The target is a universal stress protein from Pseudomonadaceae, and the sequence shown may be just one domain of it.

Target sequence: MYQRILLAIDGAAQSPRIIATAGELARCNGAQVHVVCAVDRAFAMPRQDVLEYPPAEQEQNEAQALVDEAVAQLQPCSASGAVVAGDPARAILREAERLGCDLIVIGHRHLGRIERLLDPSVGQRVIERAPCPVLVEVRE

The binder is a nanobody, numbered sequentially along its chain rather than by an antibody scheme.

Starting sequence: QVQLVESGGGLVQVGGSLRLSCVVSGSISSNYWEGWYRQAPGKRREMVADIESDGSADYAGSVKGRFTISRDNAKKTSYLQMNNVKPEDTGVYYCRLYQSGAYWGQGTQVTVSS

The two are predicted to dock like this:
């Protein structure tokens, strides 16, 4: 029985289905949902004295808007959200542990395309390292 | 069974430097990564830095440019080089190992004095 669900979204428009899946699991279990979007540290790495503002700030703002939209769509479930920086797989796993999550939900876009089998996808790295079950929503 | 032992903590003057070490022993998967966390009195434990086996690292914004995390895979040891320390860096520093679970050291005290 799940009590704390981490919903990991990427920085692109999400399928309503992954949000609906997380919400249904939360409702069935009386669980909280935490929405996380990880932004790439290479683009979101502001320097105090030298700023590359437009790309880093824009990526952060776009990610925050997606997180806020997902949290809103999860109503009336208890939900919160955050944008986190760094390597996406490590960031997702750190956030899941920080919050004591007992389920991680990711979409198939985290799995990458099959023709790129030489580089593990974010989803594959999360699955290999997760301290809890991982649910992959493959439907669009 | 995994054990983590931190060392190198102590008293350091503002603007000074200190190097922390964390030695990992026990059964470790090839897919692990390491991190350093700290906890100031009355505050929550916070991430300082983490590092993959290939050297890829992430840092908290408050320490970026001042602290450097590194690892020696052969010695199963991670290092946190703390430069230009500030009073707000005072706290207990914990090393952390990530694999199919989480493991913590017992912590080492760092105190920054003026």
């Amino acid at each position: 029985m799940y009590q704390r669900i981490l919903l990991a979204i990427d920085g692109a428009a999400q399928s309503p289905r992954i949000i609906a899946t997380a919400g249904e699991l939360a409702r069935c279990n009386g669980a909280q949902v935490h929405v996380v979007c990880a932004v790439d540290r290479a683009f979101a790495m502001p320097r105090q004295d030298v700023l590359e503002y437009p790309p880093a700030e824009q990526e952060q703002n776009e990610a925050q808007a997606l997180v806020d939209e997902a949290v809103a769509q999860l109503q009336p479930c208890s939900a919160s959200g955050a944008v986190v920086a760094g390597d996406p797989a490590r960031a997702i796993l750190r956030e899941a542990e920080r919050l004591g999550c007992d389920l991680i939900v990711i979409g198939h876009r985290h799995l990458g395309r099959i023709e790129r089998l030489l580089d593990p996808s974010v989803g594959q790295r999360v699955i290999e390292r997760a301290p809890c079950p991982v649910l992959v929503e493959v439907r669009e | 069974q995994v054990q983590l032992v931190e060392s190198g903590g102590g008293l350091v003057q503002v603007g000074g430097s200190l190097r922390l070490s964390c030695v990992v022993s026990g059964s470790i998967s090839s897919n692990y990564w390491e991190g350093w966390y700290r906890q100031a009195p009355g505050k929550r434990r916070e991430m300082v830095a983490d590092i993959e086996s290939d050297g890829s690292a992430d840092y908290a914004g408050s320490v970026k440019g001042r602290f450097t995390i590194s690892r020696d895979n052969a010695k199963k040891t991670s290092y946190l080089q703390m430069n230009n320390v500030k009073p707000e860096d005072t706290g207990v520093y914990y090393c952390r190992l990530y694999q199919s679970g989480a493991y913590w050291g017992q912590g080492t005290q760092v105190t920054v004095s003026s």

The site spans the target's helical residues R90, L93, R94, E97, I127, E128 and R129, and its loop residues R41, G86, D87, A130 and P131. Every structure and outcome here is a computed prediction, and nothing has been measured in an assay.

Each candidate is built on the best design so far, the baseline, and compared with it. We begin with a nanobody that has no reliably predicted position on the target.

## Candidate 1: positions 50 and 57

Do D50->S and A57->T, both in CDR2, leave the binder's affinity intact?

Prediction: No, computed affinity drops.

One change removes a negative charge, and the other adds a branched, polar side chain. Neither design settles into a trustworthy position, so contacts cannot explain the drop. We keep the starting design.

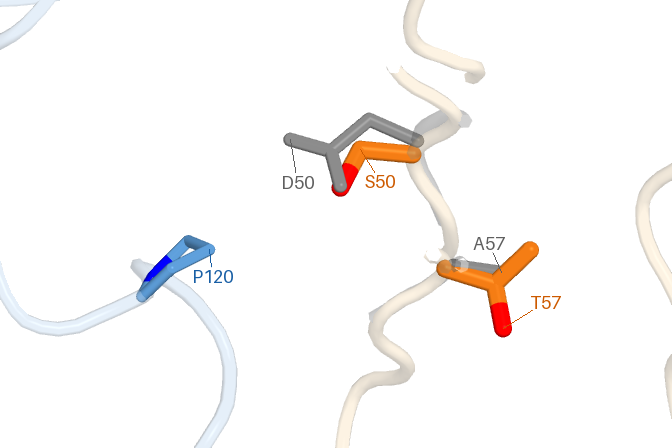
D50->S and A57->T near the target's P120, with the old binder overlaid on the new placement, old side chains in gray, new ones in orange and target residues in blue. Each close-up shows one of several predicted models, with close polar atoms joined by dashes; the discussion ignores those that don't recur across predictions.

## Candidate 2: position 59

Does Y59->Q in CDR2 bring about stronger binding than the baseline's?

Prediction: No, binding is expected to weaken.

An aromatic ring gives way to a flexible amide. The binder's placement is uncertain both before and after, leaving the cause open. Y59 stays.

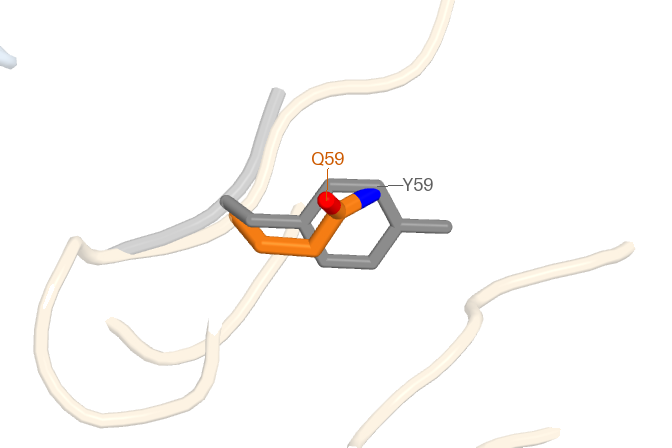
Y59->Q with the old binder overlaid on the new placement, and no target residue near enough to draw.

## Candidate 3: position 52

Is E52->D in CDR2 deleterious to binding?

Prediction: No, it is modelled as advantageous.

We now have a credible complex. The binder's D52 lies against the target's R90 and forms salt bridges with R90 and R129, despite the like charge of the target's D87 nearby. Glutamate and aspartate carry the same charge, so reach is the likely difference: the shorter side chain may hold its carboxylate where these arginines can meet it. This becomes the baseline.

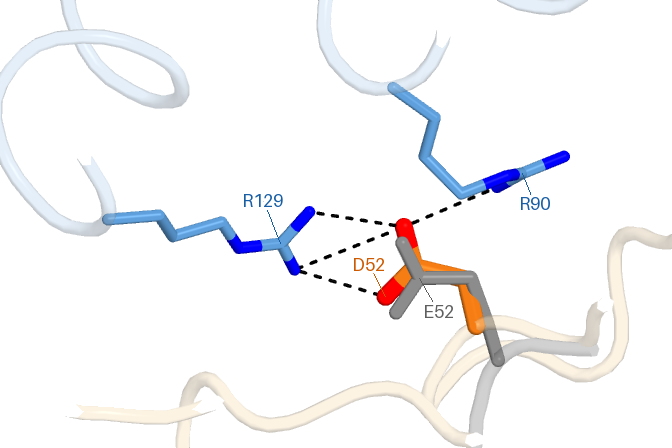
E52->D with the target's R90 and R129.

## Candidate 4: position 58

Gain, loss or no change from D58->T in CDR2?

Prediction: A large loss in computed binding.

In the baseline, the binder's D58 forms salt bridges with the target's R41, R90 and R94, rests against R41 and G86, and hydrogen bonds to the backbone of D87. With threonine, the complex is no longer dependable. A neutral hydroxyl presumably cannot replace a carboxylate among so many positive charges. We keep D58.

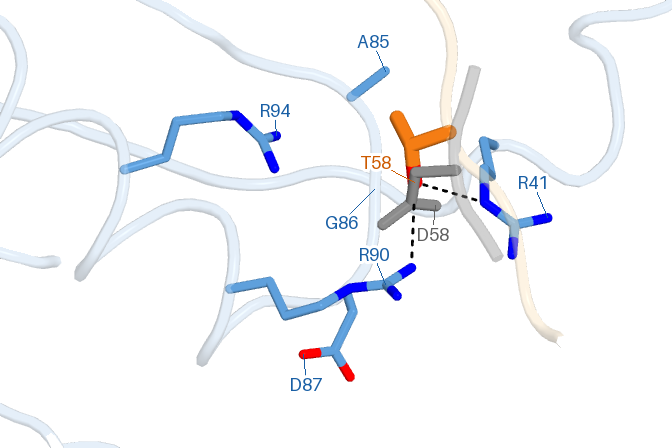
D58->T with the target's R41, G86, D87, R90 and R94.

## Candidate 5: positions 29, 32 and 98

Is affinity preserved with S29->P and Y32->H in CDR1, plus Y98->W in CDR3?

Prediction: More than preserved, as modelled affinity actually increases.

The binder's position 29 makes no lasting target contact either way, and position 32 still only grazes the target's R129. Where Y98 merely brushed the target's E97, however, W98 lies against L93, R94 and E97. Its larger ring can cover a leucine and the hydrocarbon stems of charged residues. That is a plausible source of the gain, though no candidate tests it alone. All three changes enter the baseline.

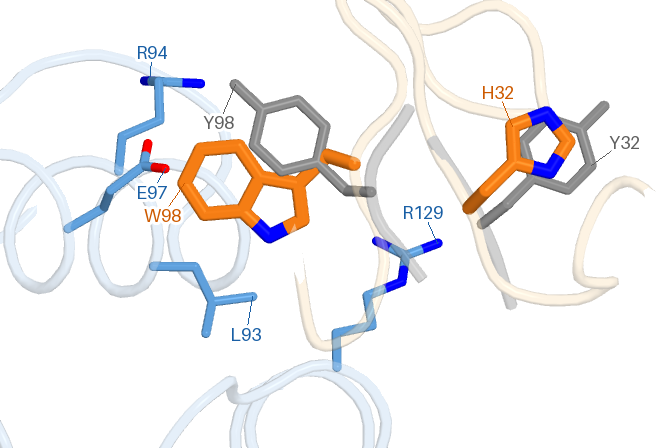
Y98->W and Y32->H with the target's L93, R94, E97 and R129.

## Candidate 6: positions 56 and 98

Do S56->Y in CDR2 and W98->I in CDR3 strengthen binding?

Prediction: No, binding is predicted to weaken greatly.

The binder's S56 had hydrogen bonded to the target's R90, while W98 covered L93, R94 and E97. Now no reliable arrangement emerges. Tyrosine may be too bulky for the serine's place, and isoleucine lacks tryptophan's broad face, but we cannot divide the blame. Neither is kept.

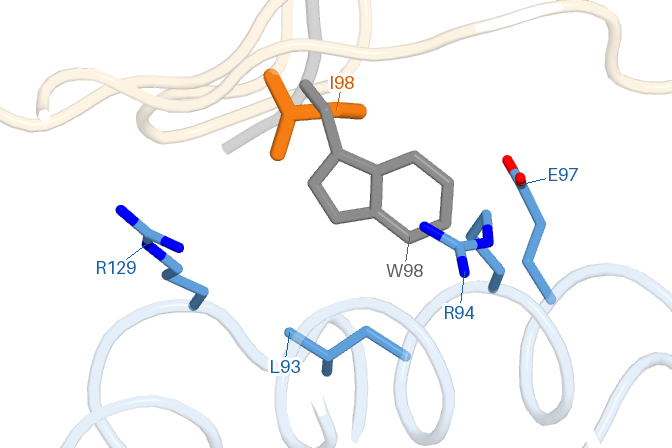
W98->I overlaid on the earlier complex, with the target's L93, R94, E97 and R129.

## Candidate 7: positions 33 and 100

Are W33->Y in CDR1 and S100->W in CDR3 harmful to binding?

Prediction: Yes, severely so in the computed result.

In the baseline, the binder's W33 nestles against the target's R90, L93 and R129, and S100 skims R129, A130 and P131. The candidate has no convincing placement. A smaller ring at 33 may lose useful surface, or a rigid, bulky one at 100 may crowd the target's loop. The baseline stands.

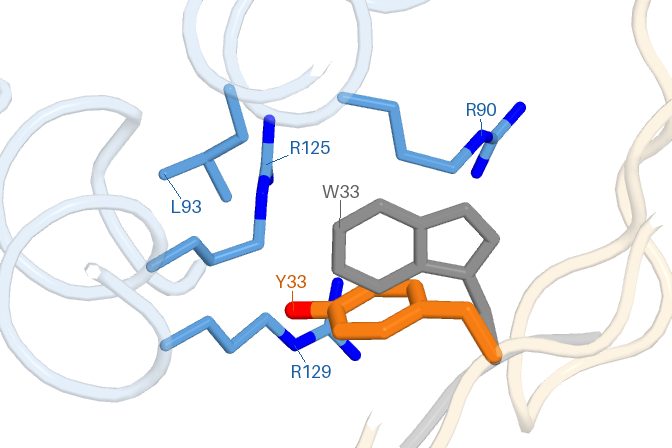
W33->Y overlaid on the earlier complex, with the target's R90, L93, R125 and R129.

## Candidate 8: positions 31, 52 and 100

Gain, loss or no change from N31->R in CDR1, D52->K in CDR2 and S100->G in CDR3?

Prediction: A steep loss in expected affinity.

The binder's N31 and S100 had made only glancing contacts around the target's R129, whereas D52 formed salt bridges with R90 and R129. The new design cannot be placed with confidence. Reversing the charge beside those arginines is the natural suspect, although the other changes may contribute. We discard all three.

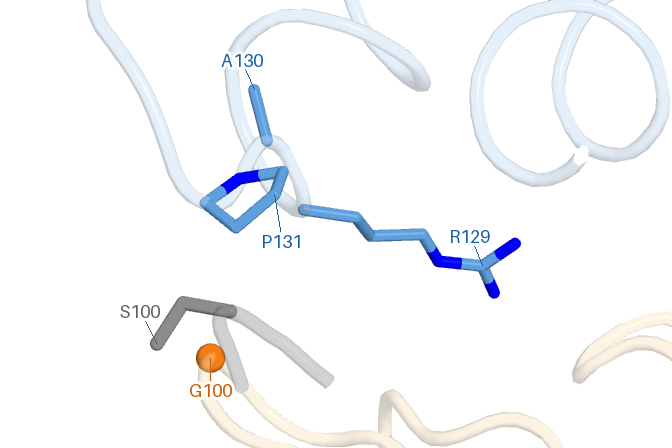
S100->G overlaid on the earlier complex, with the target's R129, A130 and P131.

## Candidate 9: positions 56, 58 and 96

Does affinity survive S56->R and D58->A in CDR2, together with R96->Y in CDR3?

Prediction: No, computed affinity drops sharply.

These changes replace the binder's S56, which hydrogen bonded to the target's R90, its D58, which paired with R90 and R94, and its R96, which paired with E97. No dependable complex remains. Removing an acid and adding a base beside the target's arginines probably works against binding, in keeping with candidate 4. Nothing carries forward.

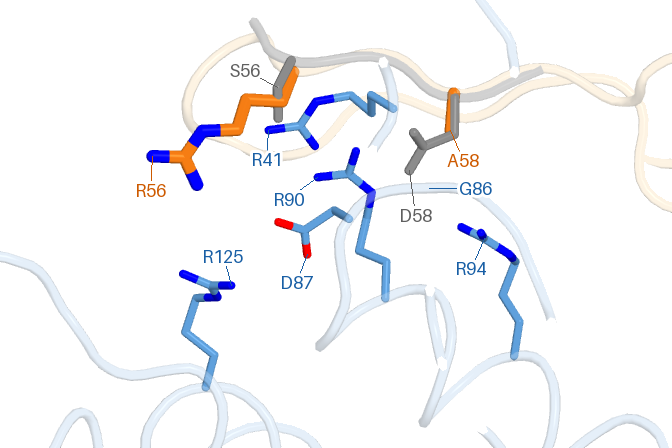
D58->A and S56->R overlaid on the earlier complex, with the target's R41, G86, D87, R90 and R94.

## Candidate 10: positions 96 and 100

Do R96->H and S100->R, both in CDR3, give stronger binding than the baseline's?

Prediction: Yes, stronger binding is expected.

The binder's position 96 gives up its salt bridge with the target's E97 and makes no persistent contact. Meanwhile R100, replacing a serine that hardly reached the target, hydrogen bonds to the backbone of the target's I127, E128 and A130. It also lies along E128, R129 and A130, and pairs backbone to backbone with R129. The binder's W98 gains a hydrogen bond to the backbone of that same R129.

Why might arginine suit such an arginine-rich site? Here it reaches the end of a helix, where exposed carbonyls can accept hydrogen bonds. That may outweigh the lost salt bridge, though the changes are only tested together. Both join the baseline.

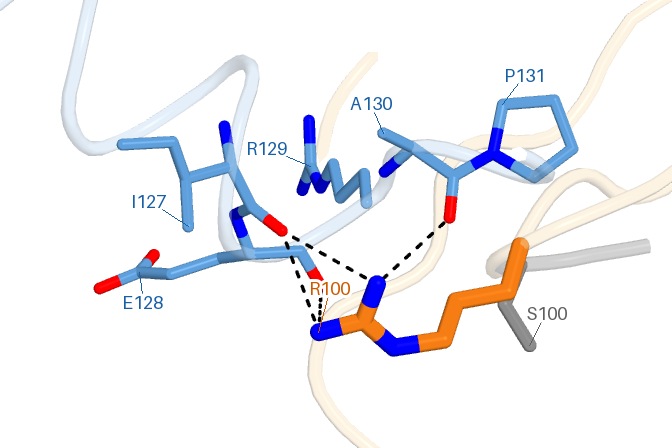
S100->R with the target's I127, E128, R129, A130 and P131.

## Candidate 11: positions 31, 57 and 101

Are N31->M in CDR1, A57->V in CDR2 and G101->R in CDR3 deleterious?

Prediction: Yes, they are modelled as deleterious.

In this baseline, the binder's N31 hydrogen bonds to the target's E128 and R129. Methionine has no amide for that job and simply rests on E128. The binder's V57 only brushes the target's R90, and its R101 finds no stable partner. Elsewhere, the binder's D58 loses its salt bridge to the target's R41, and R100 loses its hold on I127 and its packing against E128. The loss seems spread across the interface, and the baseline stays.

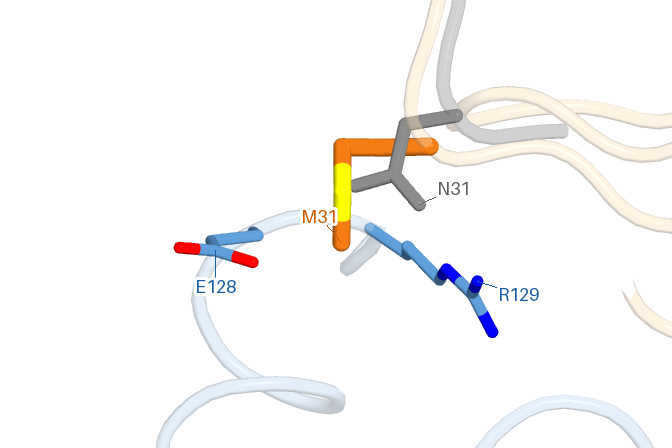
N31->M with the target's E128 and R129.

## Candidate 12: positions 31, 32 and 56

Gain, loss or no change from N31->R and H32->D in CDR1, with S56->E in CDR2?

Prediction: A large loss in predicted binding.

Adding acids is not automatically helpful. The binder's D32 leans on the target's R129, and E56 hydrogen bonds to R90 through its own backbone, but neither forms a salt bridge. E56 also sits near the target's negatively charged D87, and the binder's R31 loses the hydrogen bonds that asparagine made.

The binder's A102 now meets the target's E97, but W33, D52 and R100 each lose an interaction with the target's R129. That loosened grip may explain the result. None of these changes is kept.

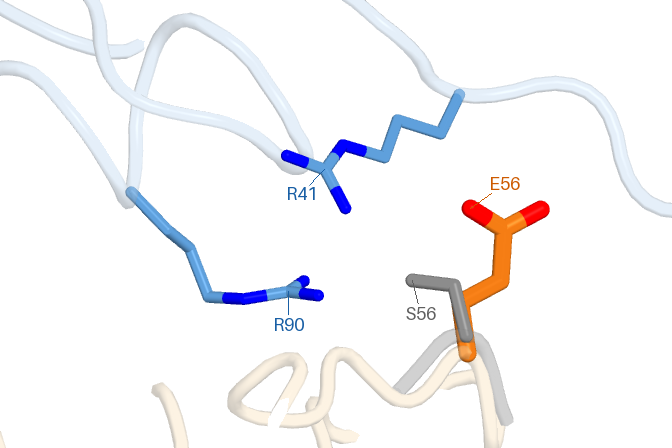
S56->E with the target's R41 and R90.

## Candidate 13: positions 31, 98 and 100

Do N31->Q in CDR1, with W98->R and R100->K in CDR3, leave affinity intact?

Prediction: No, modelled affinity falls a long way.

Two of these changes look conservative, yet the binder's Q31 only skims the target's E128 and R129, and K100 retains just a hydrogen bond to the backbone of E128. The binder's R98 gains a salt bridge with the target's E97 but gives up tryptophan's cover of L93 and P131 and its bond to R129. A new contact between the binder's K64 and the target's M45 does not make up the difference. Shape and hydrogen-bond geometry appear to matter alongside charge. The baseline holds.

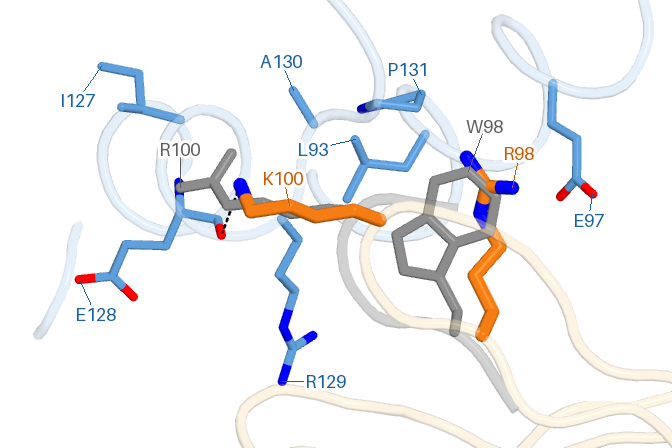
R100->K and W98->R with the target's L93, E97, I127, E128, R129, A130 and P131.

## Candidate 14: position 58

Does D58->T in CDR2, made now on the current baseline, bring about stronger binding?

Prediction: No, computed binding weakens greatly.

This time we can inspect the complex. The binder's T58 still touches the target's G86 and hydrogen bonds to R90, but the salt bridges with R41, R90 and R94 are gone. Although the binder's D50 now presses against R90, its N31 and R100 lose the hydrogen bonds their backbones made to the target's R129. We can infer that D58 helps seat the whole binder, and we keep it.

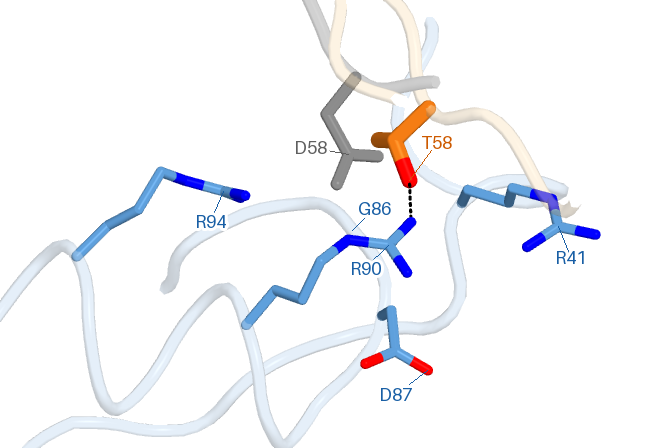
D58->T with the target's R41, G86, D87, R90 and R94.

## Candidate 15: positions 52, 56 and 100

Are D52->S and S56->R in CDR2, with R100->I in CDR3, damaging to binding?

Prediction: Yes, they are expected to be highly damaging.

The binder loses the acid that paired with the target's R90 and R129, gains a positive charge where S56 bonded to R90, and loses the arginine that gripped the backbone of I127, E128 and A130. No trustworthy placement results. Any of these could be responsible, and none is kept.

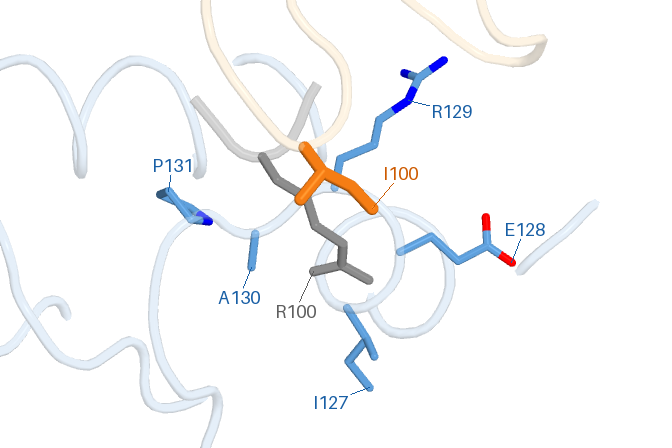
R100->I overlaid on the earlier complex, with the target's I127, E128, R129, A130 and P131.

## What does this target want?

The best design is candidate 10, carrying S29->P, Y32->H, E52->D, R96->H, Y98->W and S100->R. It is predicted to bind far better than the starting nanobody, with moderate confidence in the interface.

Final sequence: QVQLVESGGGLVQVGGSLRLSCVVSGSIPSNHWEGWYRQAPGKRREMVADIDSDGSADYAGSVKGRFTISRDNAKKTSYLQMNNVKPEDTGVYYCHLWQRGAYWGQGTQVTVSS

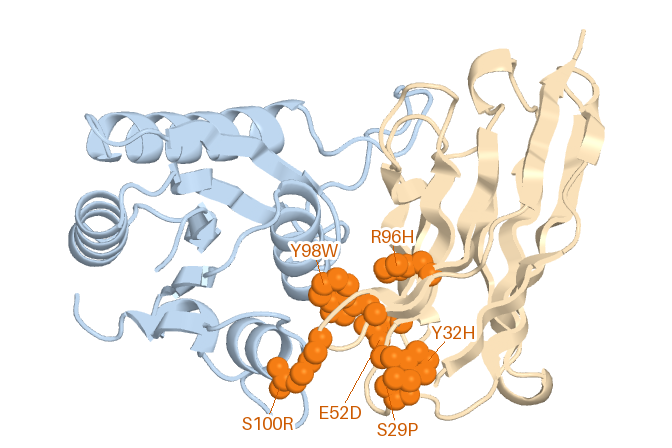
The final complex, with the target in pale blue, the binder in pale orange and side chains that differ from the start as orange spheres.

First, the predictions favor aspartates in CDR2 facing the target's arginines. The binder's D58 pairs with R41, R90 and R94, its D52 with R90 and R129, and its D50 with R90 and R94. Single changes support aspartate over threonine at 58 and over glutamate at 52. A small serine at 56 adds a hydrogen bond to the target's R90.

Second, they favor broad rings over the target's L93 and its neighbours. The binder's W33 and W98 supply these, while its framework M47 rests on the target's R94.

Third, they favor well-placed hydrogen bonds along the target's I127 to A130, from the binder's N31, W98, Q99 and especially R100. The support for these residues, as for the rings and S56, comes from contacts and combined changes, so it is less direct.

The predictions argue against removing the CDR2 acids, putting positive charge at the binder's 52 or 56, or crowding an acid against the target's D87. They also discourage replacing either tryptophan, or assuming that glutamine and lysine can stand in for the binder's N31 and R100.